Student: A tyrosine stands out on the strands of this site, among leucines and valines. It belongs to a cupin type-2 domain-containing protein from Pseudomonadota, our target: MDTVITVNLSPEILFETENVLVRRMSLAPYEIAPLHFHTQVHEYIVCLNGKIAVAVKNDNFEAVLLPGQSINIPPAKSHQIKNMIDSVSQYLLTQSGGTYDFCDAPA

The binder starts as a 73-residue minibinder with two helices: NEGESEEELLIRIRTELVMRALLDQLKFLKENVRAQYEREGGSPEALKKELEKMEKAWAKIIEDFKKEMEEAQ

Folding the sequences together gives this model.
């Protein structure tokens, strides 16, 4: 029960302007990131290494991304990213197109 | 090169696919930022400056990614 998968996986800001935020995200083996949405911001996700799943909750949709595959998430869509493998996966997360916010989505 | 293993080939292919995806993303992002400046009546000089910063950032992102892939098995 108390299996701890501890990796120093803090998001890395690669580029930031008033209009654009780009981060490299890392997920520990099988990590599930929080479900959330943004009211105005578009998100662009490119898998860099490993294998991730991007679930868009209200559309009952899930895309599995291998390195070089991408998905765009429009504003107001609740989504959740999961690492599908037993090693670290990484993706590039680009946010643009409006005022940034981060909204926890209810389960 | 000619002695490339299957693993090395797969890494090279993944690297090329990721680089292509990153360049495609930059293109779309630049189009979106330009459209935003046009909607808001933004300065052409500020737009040019932001686009140049984005291009430099993507060049570094791609270069760092390539180096990391070369260091990976």
């Amino acid at each position: 029960m108390d299996t701890v998968i501890t990796v120093n996986l803090s998001p890395e800001i690669l580029f930031e302007t008033e209009n654009v935020l780009v981060r490299r995200m890392s997920l520990a083996p099988y990590e599930i990131a929080p479900l959330h949405f943004h009211t105005q911001v578009h998100e662009y996700i490119v898998c860099l290494n490993g294998k991730i799943a991007v679930a868009v909750k209200n559309d009952n949709f899930e895309a599995v991304l291998l390195p070089g595959q991408s998905i765009n998430i429009p504003p107001a869509k609740s989504h959740q990213i999961k690492n599908m493998i037993d090693s670290v996966s990484q993706y590039l997360l680009t946010q643009s197109g409006g005022t940034y916010d981060f909204c926890d989505a209810p389960a | 090169n000619e002695g490339e293993s299957e693993e090395e080939l797969l890494i090279r292919i993944r690297t090329e696919l990721v680089m292509r995806a990153l360049l495609d993303q930059l293109k779309f992002l630049k189009e979106n930022v330009r459209a935003q400046y046009e909607r808001e009546g933004g300065s052409p000089e500020a737009l040019k400056k932001e686009l140049e910063k984005m291009e430099k950032a993507w060049a570094k992102i791609i270069e760092d990614f390539k180096k990391e892939m070369e260091e990976a098995q």

How do we judge a replacement?

Tutor: We compare each mutant with the template, the best design so far. Every structure and effect here is a prediction, with no binding measurements behind it.

Student: First come F28L in helix 1, where F28 has no steady contact, and M54I in helix 2, where M54 rests on the target's F15.

Tutor: Predicted affinity is higher, making this the template. L28 reaches the target's Y44, I54 keeps F15, and the binder's W58 adds the target's L92 and T94. Closer nonpolar packing may explain it, though neither replacement is isolated.

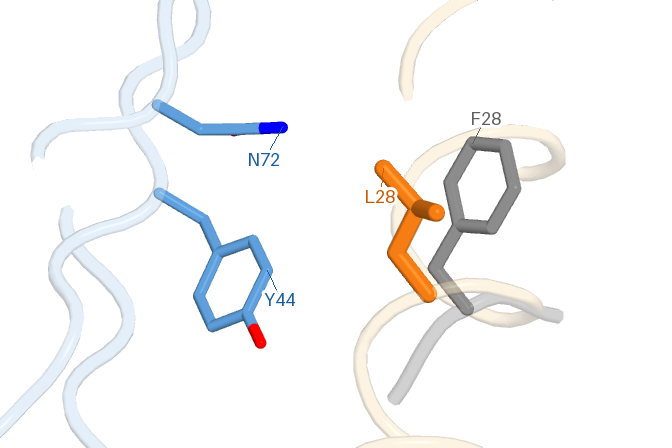
F28L beside the target's Y44 and N72, with the old side chain gray, the new orange and target residues blue. Throughout, dashed lines are the polar contacts of just the one model drawn; the description keeps to bonds found in a majority of the models.

Student: Next are Q36Y and Q73N. Q36 hydrogen-bonds to the target's N19 and touches G97; Q73 makes no lasting contact.

Tutor: Predicted affinity is about the same, so the template stays. Y36 lies against both loop residues without the hydrogen bond, perhaps an even trade. N73 remains off the interface.

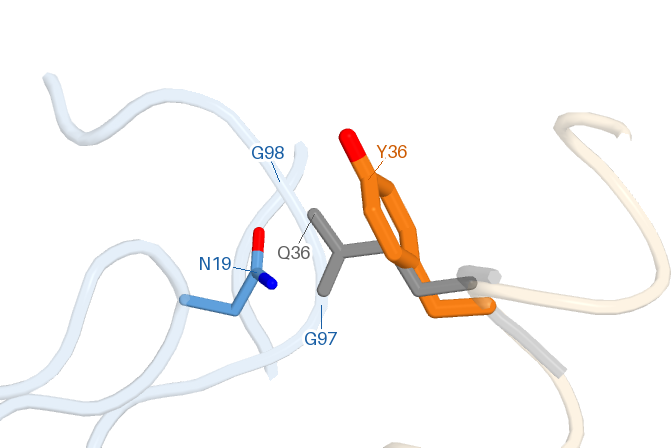
Q36Y with the target's N19, G97 and G98.

Student: What about Q36Y with A57L? In helix 2, A57 touches only the target's F15.

Tutor: This becomes the template, with higher predicted affinity. L57 spans the target's L14, F15 and V22, Y36 meets N19 and G98, and the binder's Q25 gains a bond to the target's L92 backbone. Since Q36Y made little difference before, leucine filling a hydrophobic patch is the likelier cause.

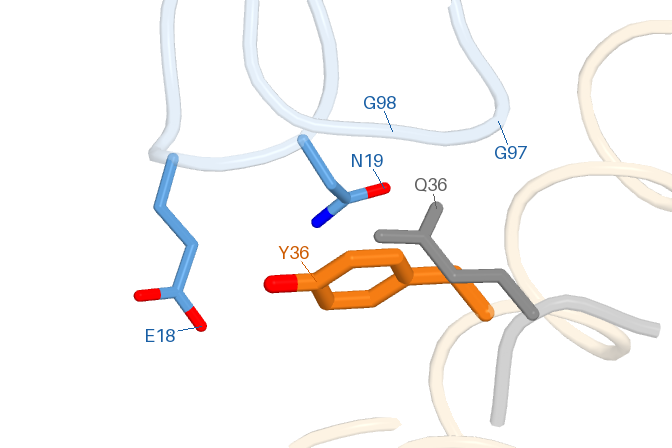
Q36Y with the target's E18, N19, G97 and G98.

Student: Suppose those two positions now take Y36R and L57A, changing the loop and patch contacts you describe.

Tutor: Predicted affinity is lower. R36 hydrogen-bonds to the target's N19, but A57 reaches only F15, and the binder's Q25 loses its bonds to the target's Y44 and L92 backbone. Lost packing could contribute, as could the arginine.

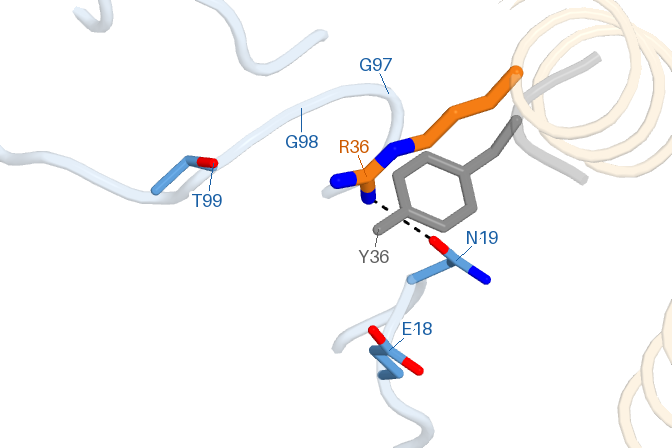
Y36R near the target's N19, G97 and G98.

Student: And Y36K with W58H? Y36 lies on the target's N19 and G98, while W58 covers V22, L92 and T94.

Tutor: Predicted affinity is far lower. K36 bonds to the target's N19, while H58 touches only F15. A smaller, more polar ring probably cannot cover the strands as tryptophan does, although the lysine may share the blame.

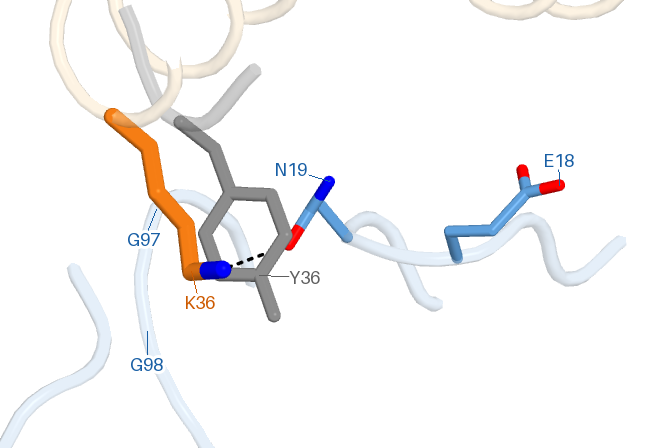
Y36K near the target's N19, G97 and G98.

Student: Then L28F, K49R and L57A. L28 touches the target's Y44, L57 covers the patch around F15, and K49 has no regular partner.

Tutor: There is no real change in predicted affinity, and the template stands. F28 touches the target's Y44 and N72, A57 keeps only F15, and R49 finds nothing. A gain at 28 may offset a loss at 57.

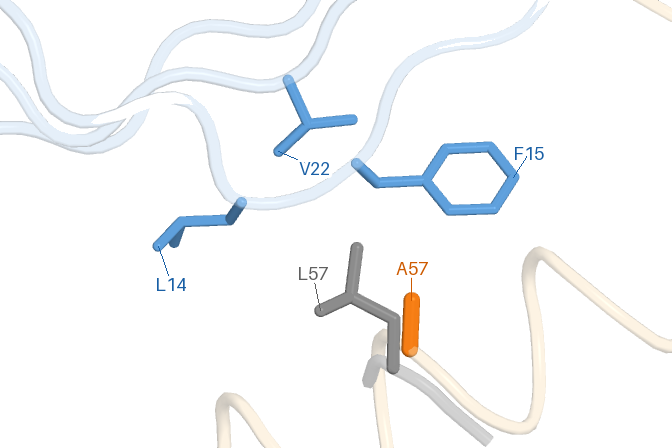
L57A with the target's L14, F15 and V22.

Student: How about L17M, L22I and R39V, all in helix 1? L17 grazes the target's G68, L22 sits on L48 and L92, and R39 bonds to the G97 backbone.

Tutor: They give lower predicted affinity. M17 only brushes the target and I22 keeps both leucines, but V39 loses contact. The binder's Q25 also loses its bond to the target's L92. Those missing hydrogen bonds are a plausible cost.

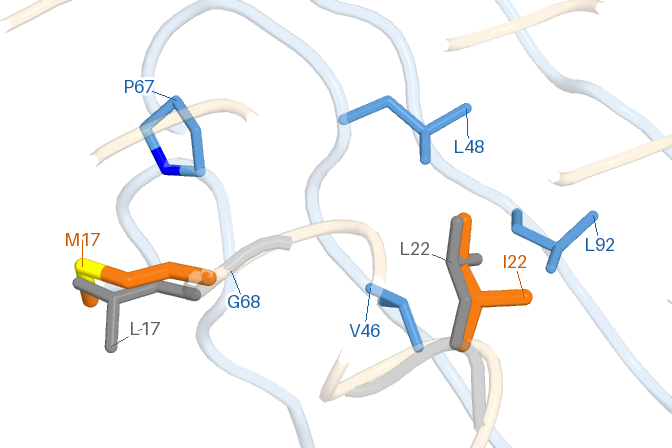
L22I and L17M with the target's L48, P67, G68 and L92.

Student: Now Q25L and K53Y. Q25 lies among the target's Y44, V46, L92 and T94, bonding to the Y44 and L92 backbone. K53 leans on F15.

Tutor: Here predicted affinity is much lower. L25 keeps most of the packing but cannot make those hydrogen bonds, and Y53 leaves the target's F15. Covering backbone polar groups without giving them a partner is probably costly.

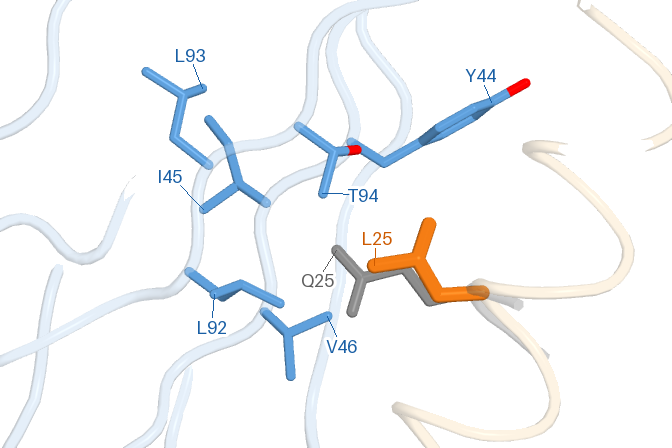
Q25L with the target's Y44, V46, L92 and T94.

Student: Take Q25A, L29H and E50H. Besides Q25's backbone bonds, that involves L29's contact with the target's V20 and E50's hydrogen bonds to T17 and N19.

Tutor: Predicted affinity is far lower, and the binder sits differently. A25 touches only the target's Y44, while H29 moves to Y100 and H50 to F102. Removing several anchors together may undo the original placement.

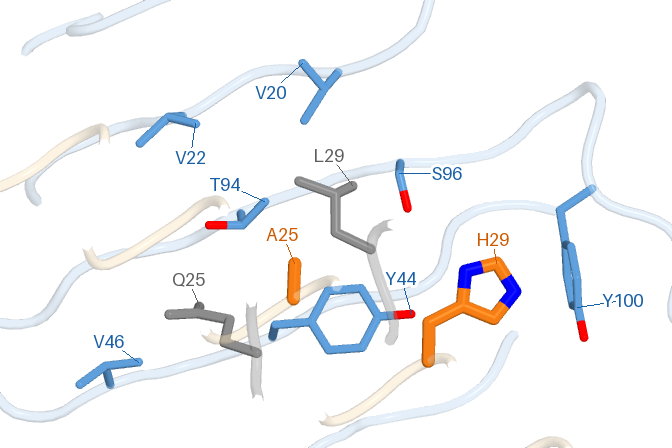
Q25A and L29H with the target's V20, Y44 and Y100.

Student: What of R14A, A21L and L29R? R14 touches the target's P67, A21 sits against V46 and G68, and L29 meets V20.

Tutor: Much lower predicted affinity, with no reliable placement from which to read contacts. Leucine might crowd the space alanine occupies, and arginine brings charge to a nonpolar spot, but both are guesses.

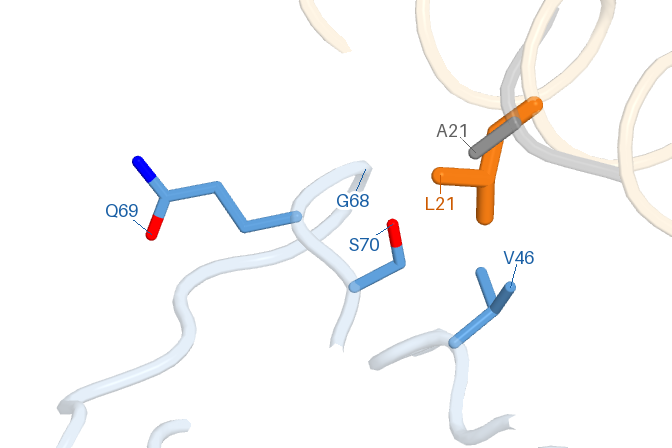
A21L near the target's V46 and G68, with the mutant laid onto the template's pose.

Student: And L17Q with L29M? Again, L17 skims the target's G68 and L29 rests on V20.

Tutor: Predicted affinity is far lower here too. Q17 stays marginal, M29 shifts from the target's V20 to T94, and the binder's W58 loses T94. Leucine's branched shape may matter at 29, though these modest shifts hardly explain so large a drop.

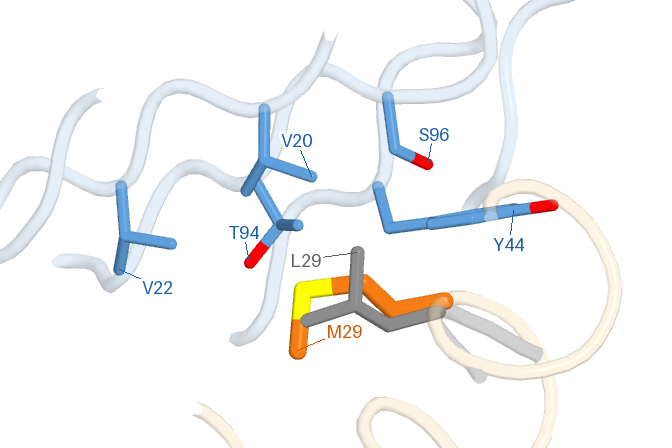
L29M with the target's V20, V22 and T94.

Student: Next, Y36H and F65D. Y36 lies on the target's N19 and G98, and F65, in helix 2, just brushes L48.

Tutor: Predicted affinity is essentially unchanged, so we keep the template. H36 hydrogen-bonds to the target's N19, and D65 has no stable contact. The phenylalanine apparently contributes little.

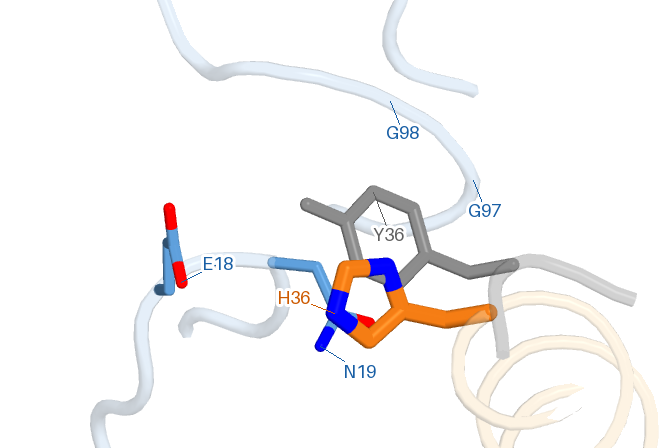
Y36H with the target's N19 and G98.

Student: Consider Y37N and E50S. Y37 grazes the target's N19; E50 touches F15 and bonds to T17 and N19.

Tutor: Both new residues lose contact, yet with similar predicted affinity, and the template stays. E50's bonds seem dispensable, perhaps because water serves those polar groups equally well.

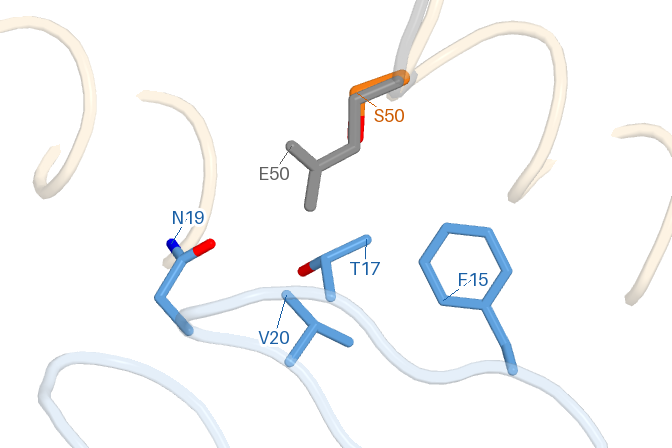
E50S with the target's F15, T17 and N19.

Student: What happens with L28F, K53A and F65Y? L28 touches the target's Y44, K53 meets F15, and F65 barely reaches L48.

Tutor: Predicted affinity is higher, and all three enter the template. F28 spreads over the target's H42, Y44 and N72, A53 keeps F15, and Y65 both packs against L48 and hydrogen-bonds to its backbone. The broader ring contact and added hydroxyl may each help, this time with the binder's L57 retained.

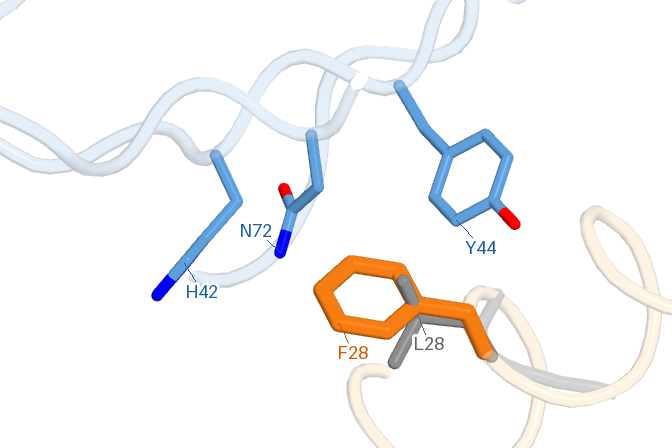
L28F with the target's H42, Y44 and N72.

Student: From there, F28Y and L29H? F28 has those three partners, and L29 still touches the target's V20.

Tutor: That leaves predicted affinity much lower. Y28 keeps only the target's Y44, H29 meets V20, T94 and S96, and the binder's Q25 loses its bond to the target's L92. A polar ring at 29 may disturb its neighbors, though the tyrosine could matter too.

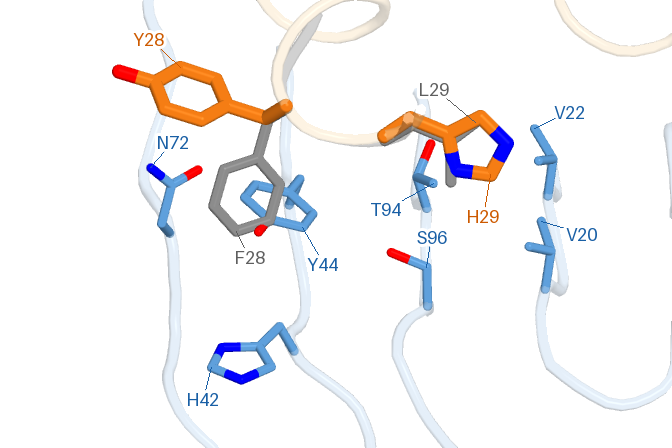
L29H and F28Y with the target's V20, H42, Y44 and T94.

Student: And R14Q with Y36Q? R14 rests on the target's P67; Y36 now bonds to E18 while touching N19 and G98.

Tutor: Predicted affinity holds about level, and the template is unchanged. Q14 keeps the target's P67 and bonds to N49 and the L48 backbone, while Q36 bonds to N19. Extra hydrogen bonds at the edges evidently need not add much.

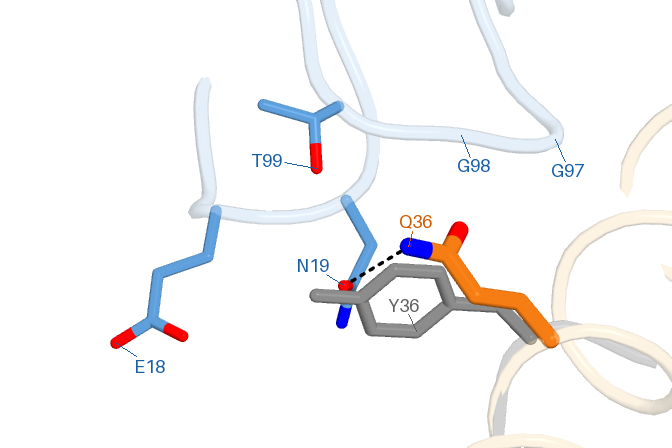
Y36Q with the target's E18, N19 and G97.

Student: What about E7K, L9R and I54L? Neither E7 nor L9 engages the target, and I54 touches its F15.

Tutor: They make no clear difference to predicted affinity. K7 and R9 stay clear of the target, and L54 keeps F15, suggesting either branched side chain serves.

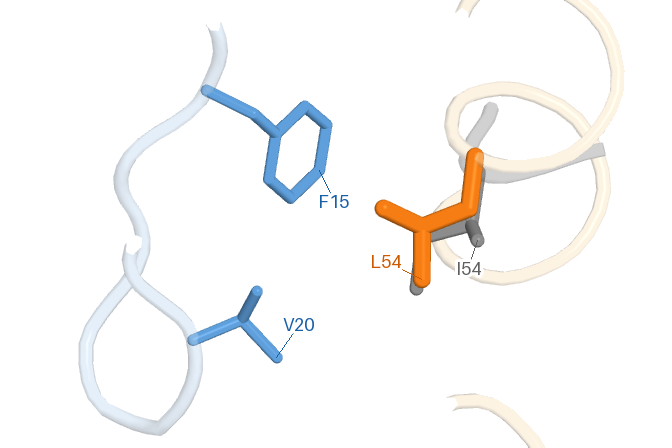
I54L with the target's F15 and V20.

Student: Which design is best overall?

Tutor: The template carrying Q36Y, K53A, M54I, A57L and F65Y, with F28 restored. Its interface is confidently modelled, and its predicted affinity is far higher than at the start: NEGESEEELLIRIRTELVMRALLDQLKFLKENVRAYYEREGGSPEALKKELEAIEKLWAKIIEDYKKEMEEAQ

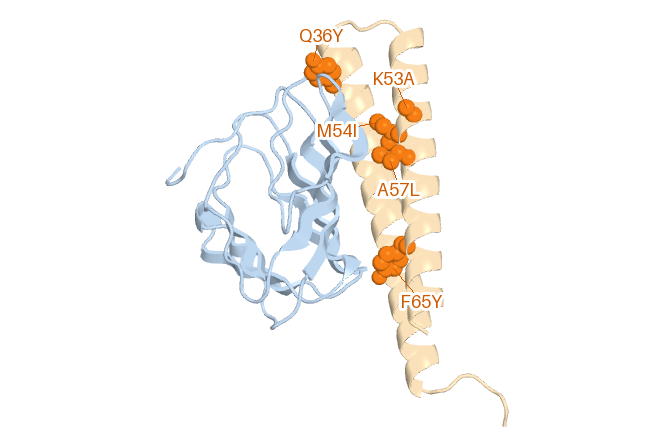
The final complex, with the target pale blue, the binder pale orange and side chains that differ from the start as orange spheres.

Student: So what does this target want?

Tutor: The predictions favor nonpolar cover for its strands: binder L57 over the target's L14, F15 and V22, W58 over V22, L92 and T94, and L29 on V20. Within that cover, they favor the binder's Q25, whose amide bonds to the target's Y44 and L92 backbone. Around it, the best design has F28 against the target's Y44, Y65 at L48 and R39 at G97, with a small A21 and a nonpolar L22 near V46.

Binder position 36 accepts glutamine, tyrosine or histidine, 54 takes isoleucine or leucine, and 50 tolerates serine. Avoid removing Q25's amide, shrinking W58 or replacing L29: every such mutant has far lower predicted affinity, although each also carries other replacements.